# Designing a minibinder against a DUF1059 domain

The target, a DUF1059 domain-containing protein from the PVC group, offers a site where acidic side chains lie among nonpolar ones. The chemical problem is that covering greasy surface is usually favorable, while stripping water from a neighboring carboxylate is costly.

Target sequence: MNATFGGRRTEREMTMSNLNVQLCPETGICSIVKADGHKIDLMPDEVNALRDAAGDQEAIRNALAEVDPDFAGGLEPGEIAQVSKRLK

Starting minibinder, 88 residues: SEEEEELSEEVEEALEELEEYARENPGTPAEEILERAREIAGLSPEEVEELREMFREPLSSIPPVRLVRYIRRWIRRRRRRRRREEEQ

Folding the sequences together gives this model.
Amino acid sequence: MNATFGGRRTEREMTMSNLNVQLCPETGICSIVKADGHKIDLMPDEVNALRDAAGDQEAIRNALAEVDPDFAGGLEPGEIAQVSKRLK
Amino acid sequence: SEEEEELSEEVEEALEELEEYARENPGTPAEEILERAREIAGLSPEEVEELREMFREPLSSIPPVRLVRYIRRWIRRRRRRRRREEEQ
């Protein structure tokens, strides 16, 4: 009885349409990958700066721009909200 | 002139050359990158220790060009913070 396995493709499409945010708990380094493959790595102090900026879309974009302006400039507001949510 | 308070033009140029070296030599050990950045920017023993403790495991897995970029951003932020503390 495995008639309930229709959602796997939907999960992949949702994941591919969203940012891939991975925080390594051992190192504190965070990787963010856009759907087009553009990737940045944030050092622990940069991750903390984003956490301190949570709820302020412009502050988050500016902090990311210090790392990679092209990455930050292309983010949609919903993607910035994802970053904030994943980092708390 | 506005960037001379954190890093001089000579130091910035030398860090750009280190970045080019790291790009051309992706196998450069992280310890070599840290030592050359120390010499270029005149890092104190305290600054070197902070960098080493921040990047223990991931230092060896970070591409050397990204390590140069991280070190430059880290130096600017740390020296800006220290200058503010001295003005108090």

All structures and effects here are model predictions, untested by experiment. Each mutant is made from the baseline, the best design so far, and compared with it.

## Helix 4 and the preceding loop

The first mutant carries R66Y and Y70G in binder helix 4. The starting design has no reliable placement, so its Arg66 and Tyr70 have no assignable contacts. Binding is examined for this pair, and the predicted result is a gain. Tyr66 rests on target Ile29, while Gly70 only grazes target Met43 and Asp45. An aromatic ring plausibly suits isoleucine, though either mutation could be responsible. Both enter the baseline.

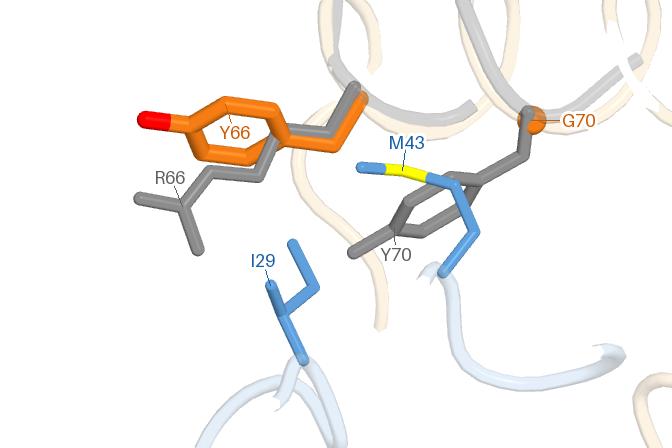
R66Y and Y70G near target Ile29 and Met43, with the old binder overlaid on the new pose, old side chains gray, new ones orange and target residues blue. Each close-up shows one of several predicted models, with close polar atoms joined by dashes; the discussion ignores those that don't recur across predictions.

I62L changes a loop residue lying against target Pro44. It comes with R73F in helix 4, where Arg73 hydrogen-bonds to the target's Asp41 backbone, contacts its Met43 and forms a salt bridge with its Glu46. Predicted affinity falls sharply. No dependable pose remains, possibly because phenylalanine can make neither polar interaction, although I62L may contribute.

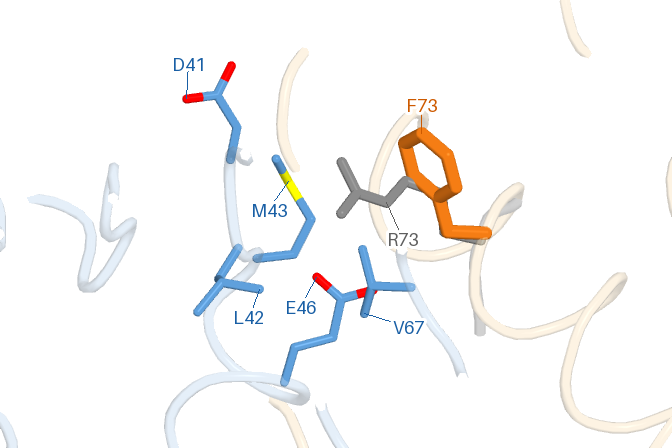
R73F overlaid on the baseline pose, near target Asp41, Met43 and Glu46.

R73N alone replaces the same arginine, the partner of target Asp41, Met43 and Glu46. This mutant is expected to bind far less avidly than the baseline, and it cannot be placed with confidence. Asparagine can donate hydrogen bonds, so the loss suggests that arginine's reach and charge matter.

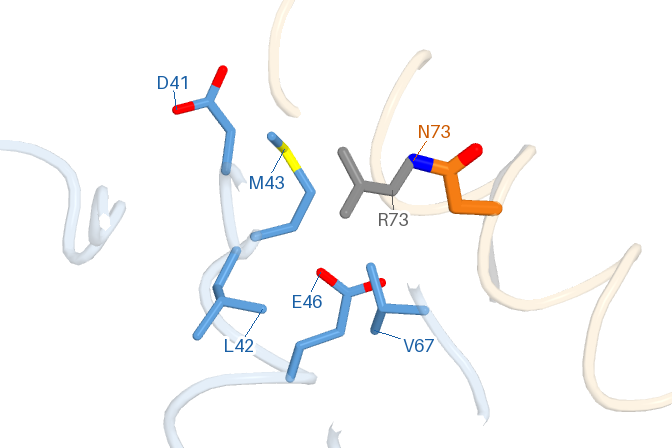
R73N overlaid on the baseline pose, beside target Asp41, Met43 and Glu46.

## Helix 3 alongside helix 4

M54F alters helix 3, where Met54 contacts target Ala49 and makes a backbone hydrogen bond to target Asn48. With it, G70F replaces the glycine skimming target Met43 and Asp45. Following these mutations, the modelled complex is less stable. Its geometry is uncertain; two added rings may be hard to accommodate together in this setting.

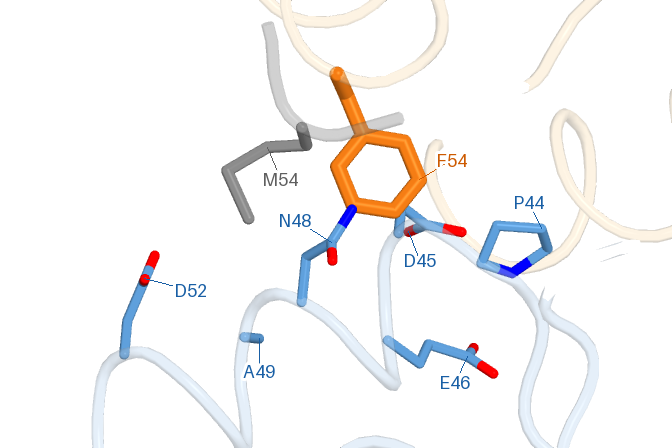
M54F superposed on the baseline pose, near target Asp45, Asn48 and Ala49.

M54F is next paired with R56Y, also in helix 3. Binder Met54 and Arg56 both meet target Asn48, and the arginine forms a salt bridge with target Asp52. The pair greatly weakens predicted binding, leaving no credible pose. Loss of the charge pair is one possible cause, but it cannot be separated from M54F.

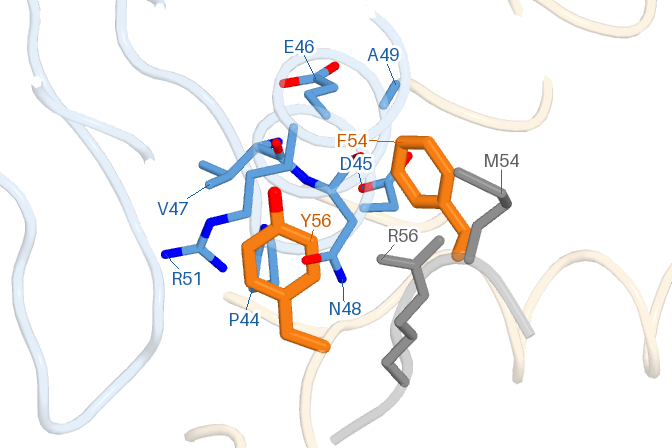
M54F and R56Y superposed on the baseline pose, near target Asn48, Ala49 and Arg51.

M54H and R73W replace the methionine beside target Asn48 and Ala49 and the arginine spanning target Asp41, Met43 and Glu46. According to the prediction, they make the binder much worse at holding the target. No clear placement emerges, as with the other Arg73 replacements, which points toward the missing arginine without clearing M54H.

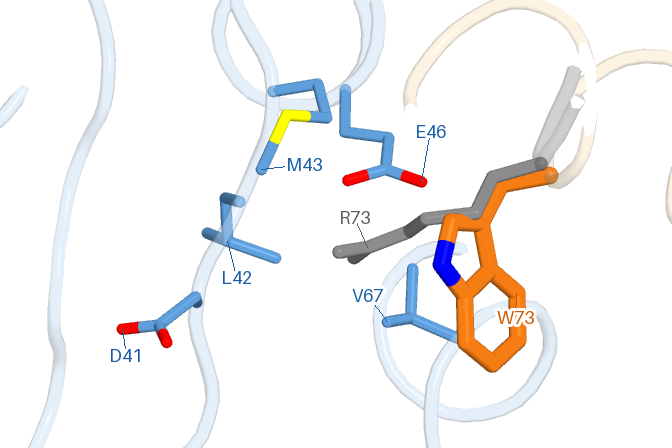
R73W laid onto the baseline pose, with target Asp41, Met43 and Glu46.

Y66L and G70F revisit helix 4, where Tyr66 covers target Ile29 and Gly70 hardly reaches target Met43 and Asp45. The computed result for binding is a gain over the baseline, and both are kept. The binder shifts, setting Leu66 against target Asp41 and Phe70 across target Ile29, Asp41, Leu42 and Met43. Binder Met54 leaves target Asn48 and Ala49, and binder Phe55 leaves target Asp45; both now meet target Met43, while binder Ile62 reaches target Ile29. The pair appears to gather a nonpolar cluster around the new ring.

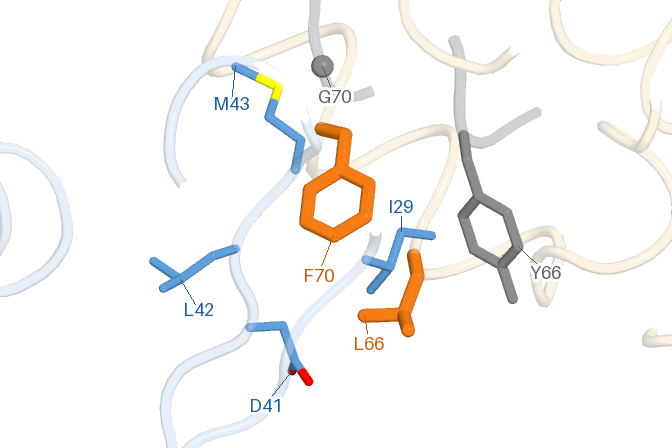
G70F and Y66L with target Ile29, Asp41, Leu42 and Met43.

E2P, S8P and E9P alter N-terminal binder residues with no lasting target contact, while M54H replaces the methionine now lying on target Met43, Pro44 and Asp45. Predicted affinity falls. His54 hydrogen-bonds to Asp45 but gives up the other two partners. Binder Phe55 loses target Pro44, and binder Arg77 loses its salt bridge to Asp45. New packing, of binder Glu57 on target Glu26 and Thr27 and binder Arg73 on target Glu46, apparently fails to compensate. The prolines could also disturb the start of helix 1.

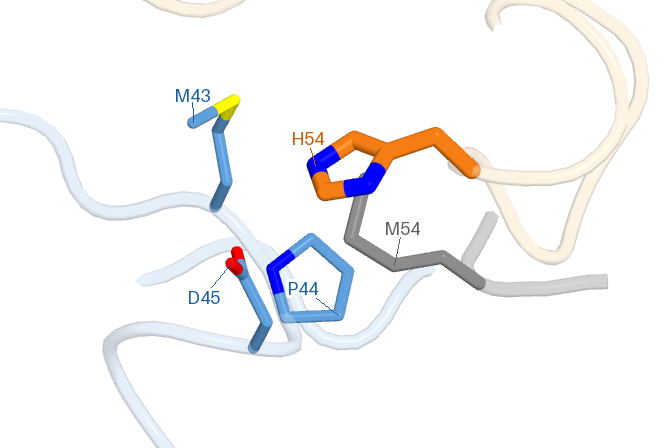
M54H beside target Met43, Pro44 and Asp45.

## The acidic edge and the periphery

R77K changes the helix 4 arginine that forms salt bridges with target Asp45 and Glu46, and E86A changes a residue off the interface. The mutant is expected to bind about as well as the baseline and is not kept. Lys77 preserves both bridges and touches target Met43, suggesting that either cation can serve.

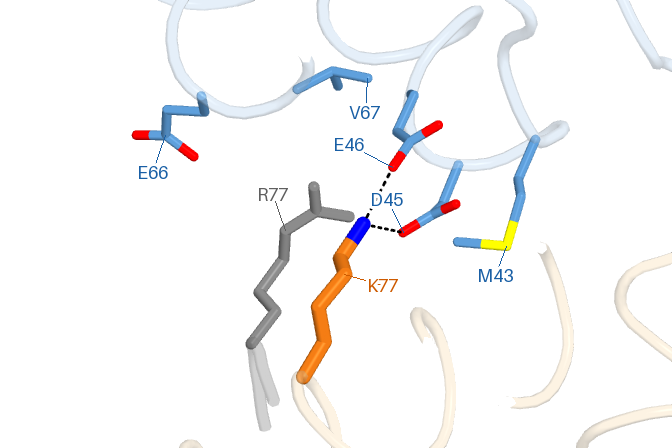
R77K near target Met43, Asp45 and Glu46.

R77K, at the same acidic pair, now accompanies P58M, which replaces a helix 3 proline lacking any steady target partner. The modelled complex is about equally stable, so the baseline stands. Lys77 holds the bridges and Met58 reaches target Thr27, Ile29 and Pro44, but binder Phe55 loses Pro44. The packing changes may offset each other.

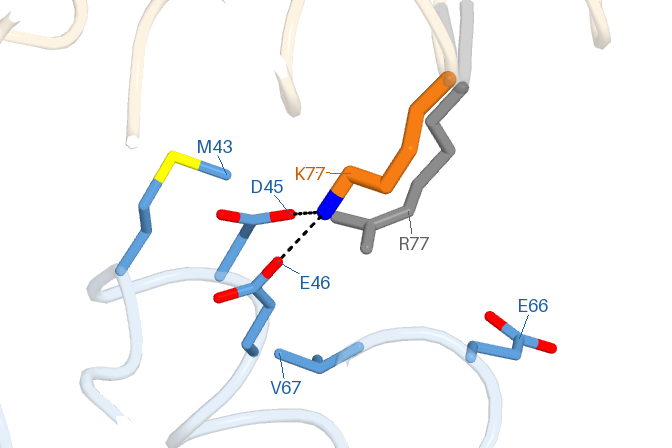
R77K with target Asp45, Glu46 and Val67.

V11A in helix 1 and G42K in a binder loop, neither in steady contact with the target, join R77K opposite target Asp45 and Glu46. The combination improves predicted binding, and all three are carried forward. Lys77 retains the bridges, Ala11 and Lys42 stay off the interface, and binder Glu57 gains contact with target Thr27. These contacts do not readily explain the gain.

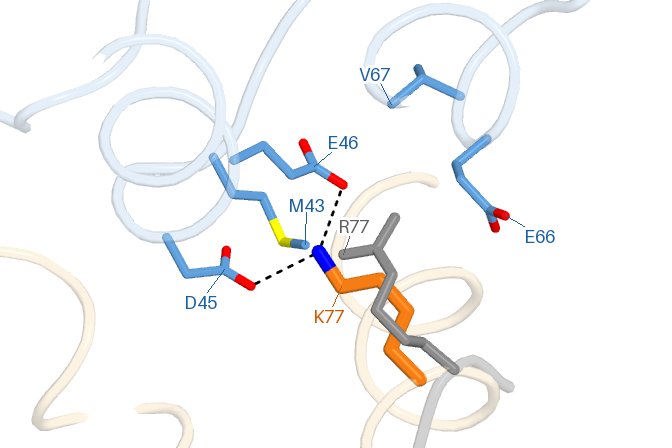
R77K and target Met43, Asp45 and Glu46.

E4N changes a binder loop residue with no persistent target contact. According to the prediction, the binder is essentially no better or worse at holding the target. Asn4 also finds no partner, which fits the result, and the mutation is dropped.

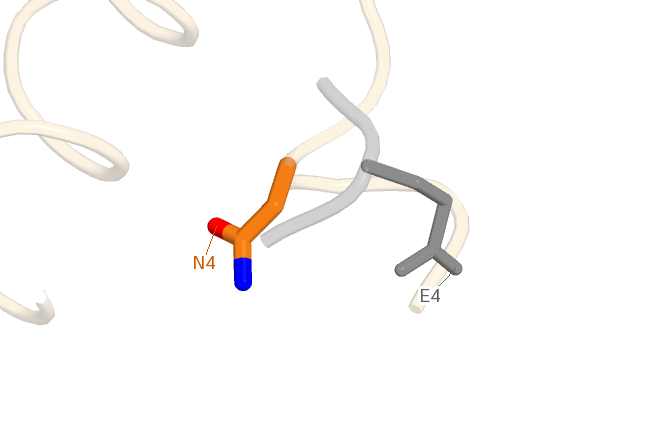
E4N, with no target residue near enough to draw.

A30D, E57P, P58M and R84E come together. Of the original residues, only Glu57 in helix 3 steadily meets the target, at Glu26 and Thr27. The predicted result is a gain in binding, and all four join the baseline. Pro57 merely brushes those partners, while Met58 takes over target Ile29 and Pro44 from binder Phe55. Removing an acid near target Glu26 may ease repulsion and methionine may improve packing, but neither effect is isolated.

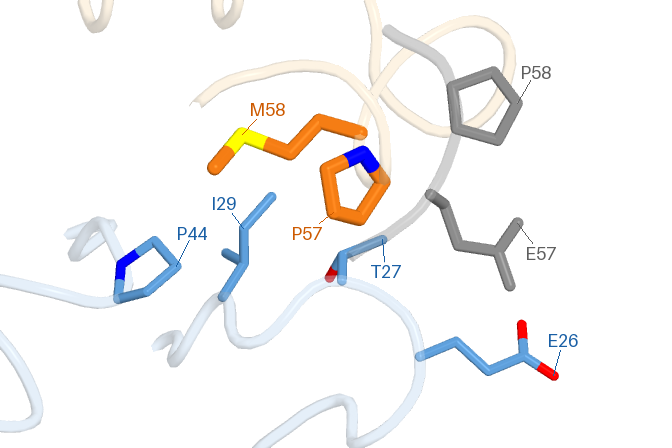
E57P and P58M beside target Glu26, Thr27, Ile29 and Pro44.

## The central patch and its borders

F55W, R73E and K77M replace the helix 3 ring on target Met43, the arginine contacting target Asp41, Glu46 and Val67, and the lysine bridging target Asp45 and Glu46. Computed affinity falls steeply, and no trustworthy pose survives. Trading two cations for an acid and a neutral chain probably leaves repulsion where the salt bridges were; tryptophan's share is unknown.

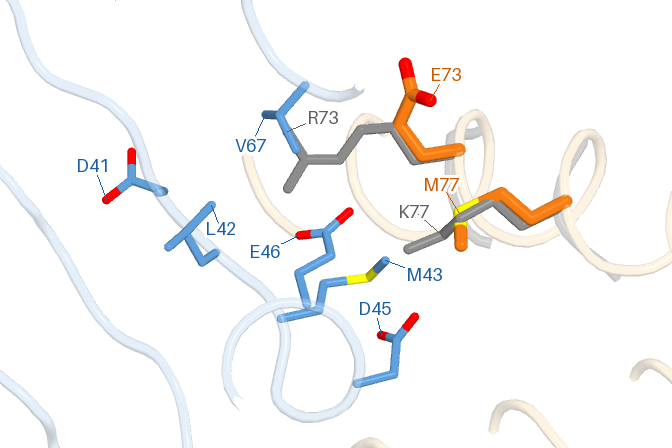
R73E and K77M overlaid on the baseline pose, near target Asp41, Asp45 and Glu46.

F70E alone replaces the ring covering target Ile29, Asp41, Leu42 and Met43. The mutant is expected to bind far less avidly, and it has no reliable placement. Glutamate likely both forfeits nonpolar packing and brings a like charge toward target Asp41.

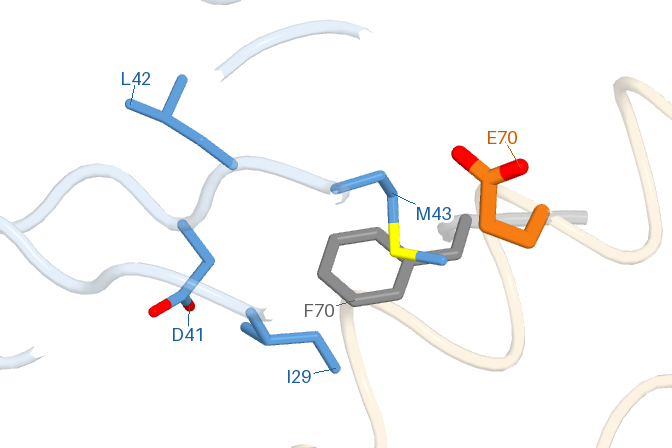
F70E with target Ile29, Asp41, Leu42 and Met43.

M54F returns by itself, replacing a methionine that contacts target Met43 and Pro44. Following M54F, the modelled complex is more stable, and the mutation is adopted. Phe54 keeps both partners and adds target Asp45, probably because the ring covers more surface. The earlier losses involving M54F came with other mutations and a different baseline pose, so its value appears to depend on context.

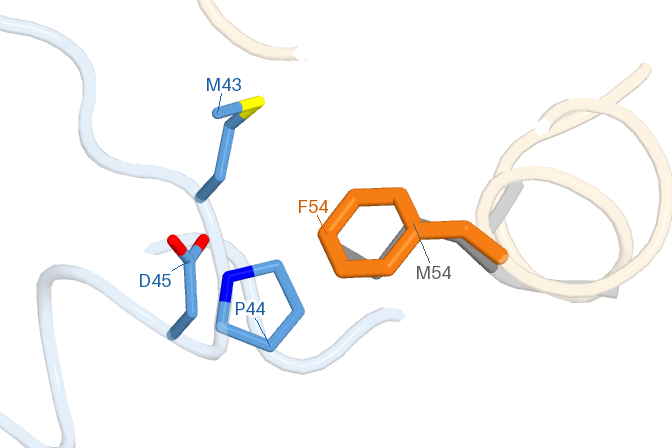
M54F beside target Met43, Pro44 and Asp45.

F55R, M58G, I62L and L66A change the binder residues that respectively cover target Met43, Ile29 with Pro44, Ile29, and Asp41. Together they severely weaken predicted binding. In a shifted pose, Arg55 and Gly58 lose steady contact, Leu62 moves to target Lys39 and Asp41, and Ala66 just brushes Lys39. Binder Phe54 and Phe70 lose target Pro44 and Leu42, respectively. Binder Leu59, Arg69 and Lys77 pick up target Cys24, Asp68 and Met43 in turn, seemingly too little to replace the nonpolar cluster.

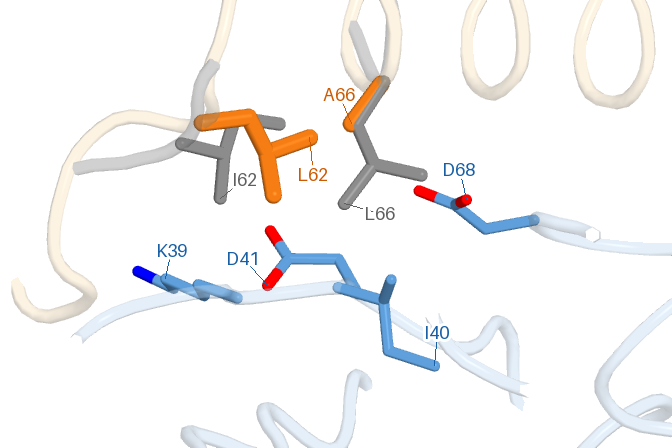
I62L and L66A near target Lys39 and Asp41, with the old binder overlaid on the new pose.

F55Y adds a hydroxyl to the ring on target Met43. Alongside it, R73K replaces the arginine touching target Asp41, Met43, Glu46 and Val67, and K77R the lysine paired with target Asp45 and Glu46. The prediction makes this binder far worse at holding the target, with no convincing pose. Since earlier baselines tolerate Arg77, suspicion falls on the added hydroxyl or on Lys73, which lacks arginine's broad hydrogen-bonding group.

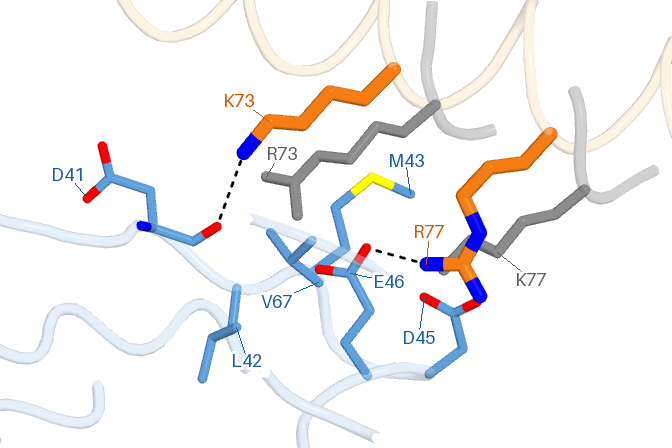
R73K and K77R laid onto the baseline pose, near target Asp41, Asp45 and Glu46.

M58L and K77Y replace the methionine on target Ile29 and Pro44 and the lysine bridging target Asp45 and Glu46. The predicted result is a large loss of binding. Leu58 keeps its partners and adds target Thr27. Tyr77 lies against target Met43 and Glu46 and hydrogen-bonds to the latter, but both salt bridges are gone. Lost charge seems the likelier cause, though M58L is not tested alone.

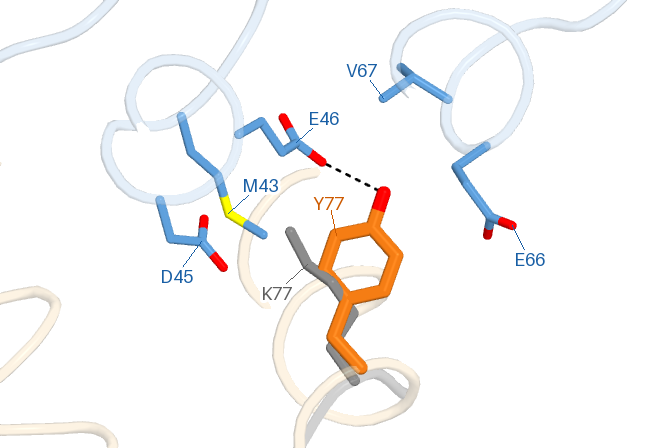
K77Y near target Met43, Asp45 and Glu46.

## The whole interface

The best design overall is the baseline produced by the lone M54F mutation. It is predicted to bind far better than the start, through a confidently modelled interface.

Final sequence: SEEEEELSEEAEEALEELEEYARENPGTPDEEILERAREIAKLSPEEVEELREFFRPMLSSIPPVLLVRFIRRWIRKRRRRRREEEEQ

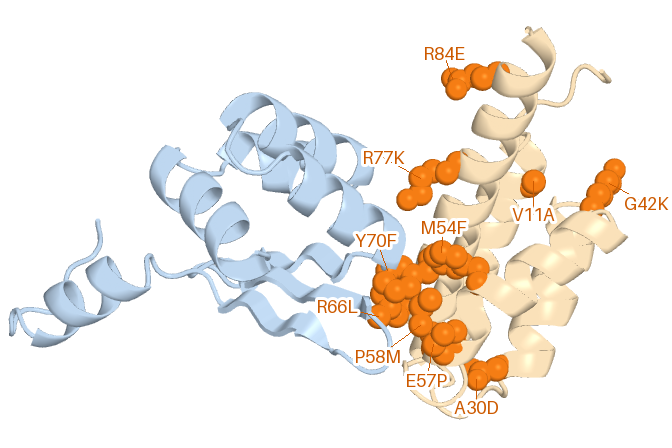
The final complex, with the target pale blue, the binder pale orange and side chains that differ from the start as orange spheres.

The predictions favor a nonpolar cluster bordered by positive charge. At its center, binder Phe70 spans target Ile29, Asp41, Leu42 and Met43, while binder Phe54 covers target Met43, Pro44 and Asp45. Supporting positions, less well separated by these mutants, also carry substantial nonpolar side chains: Phe55 and Trp74 on target Met43, Met58 on target Ile29 and Pro44, Ile62 on target Ile29, and Leu66 against target Asp41.

At the border, the models favor arginine at binder position 73, where it links the target's Asp41 backbone to its Glu46 and touches its Met43 and Val67. Every mutant lacking that arginine fares far worse. Binder position 77 appears to accept lysine or arginine opposite target Asp45 and Glu46. The predictions argue against replacing Arg73, removing the charge at 77, placing an acid at 70, or exchanging the cluster's side chains for tiny or charged ones.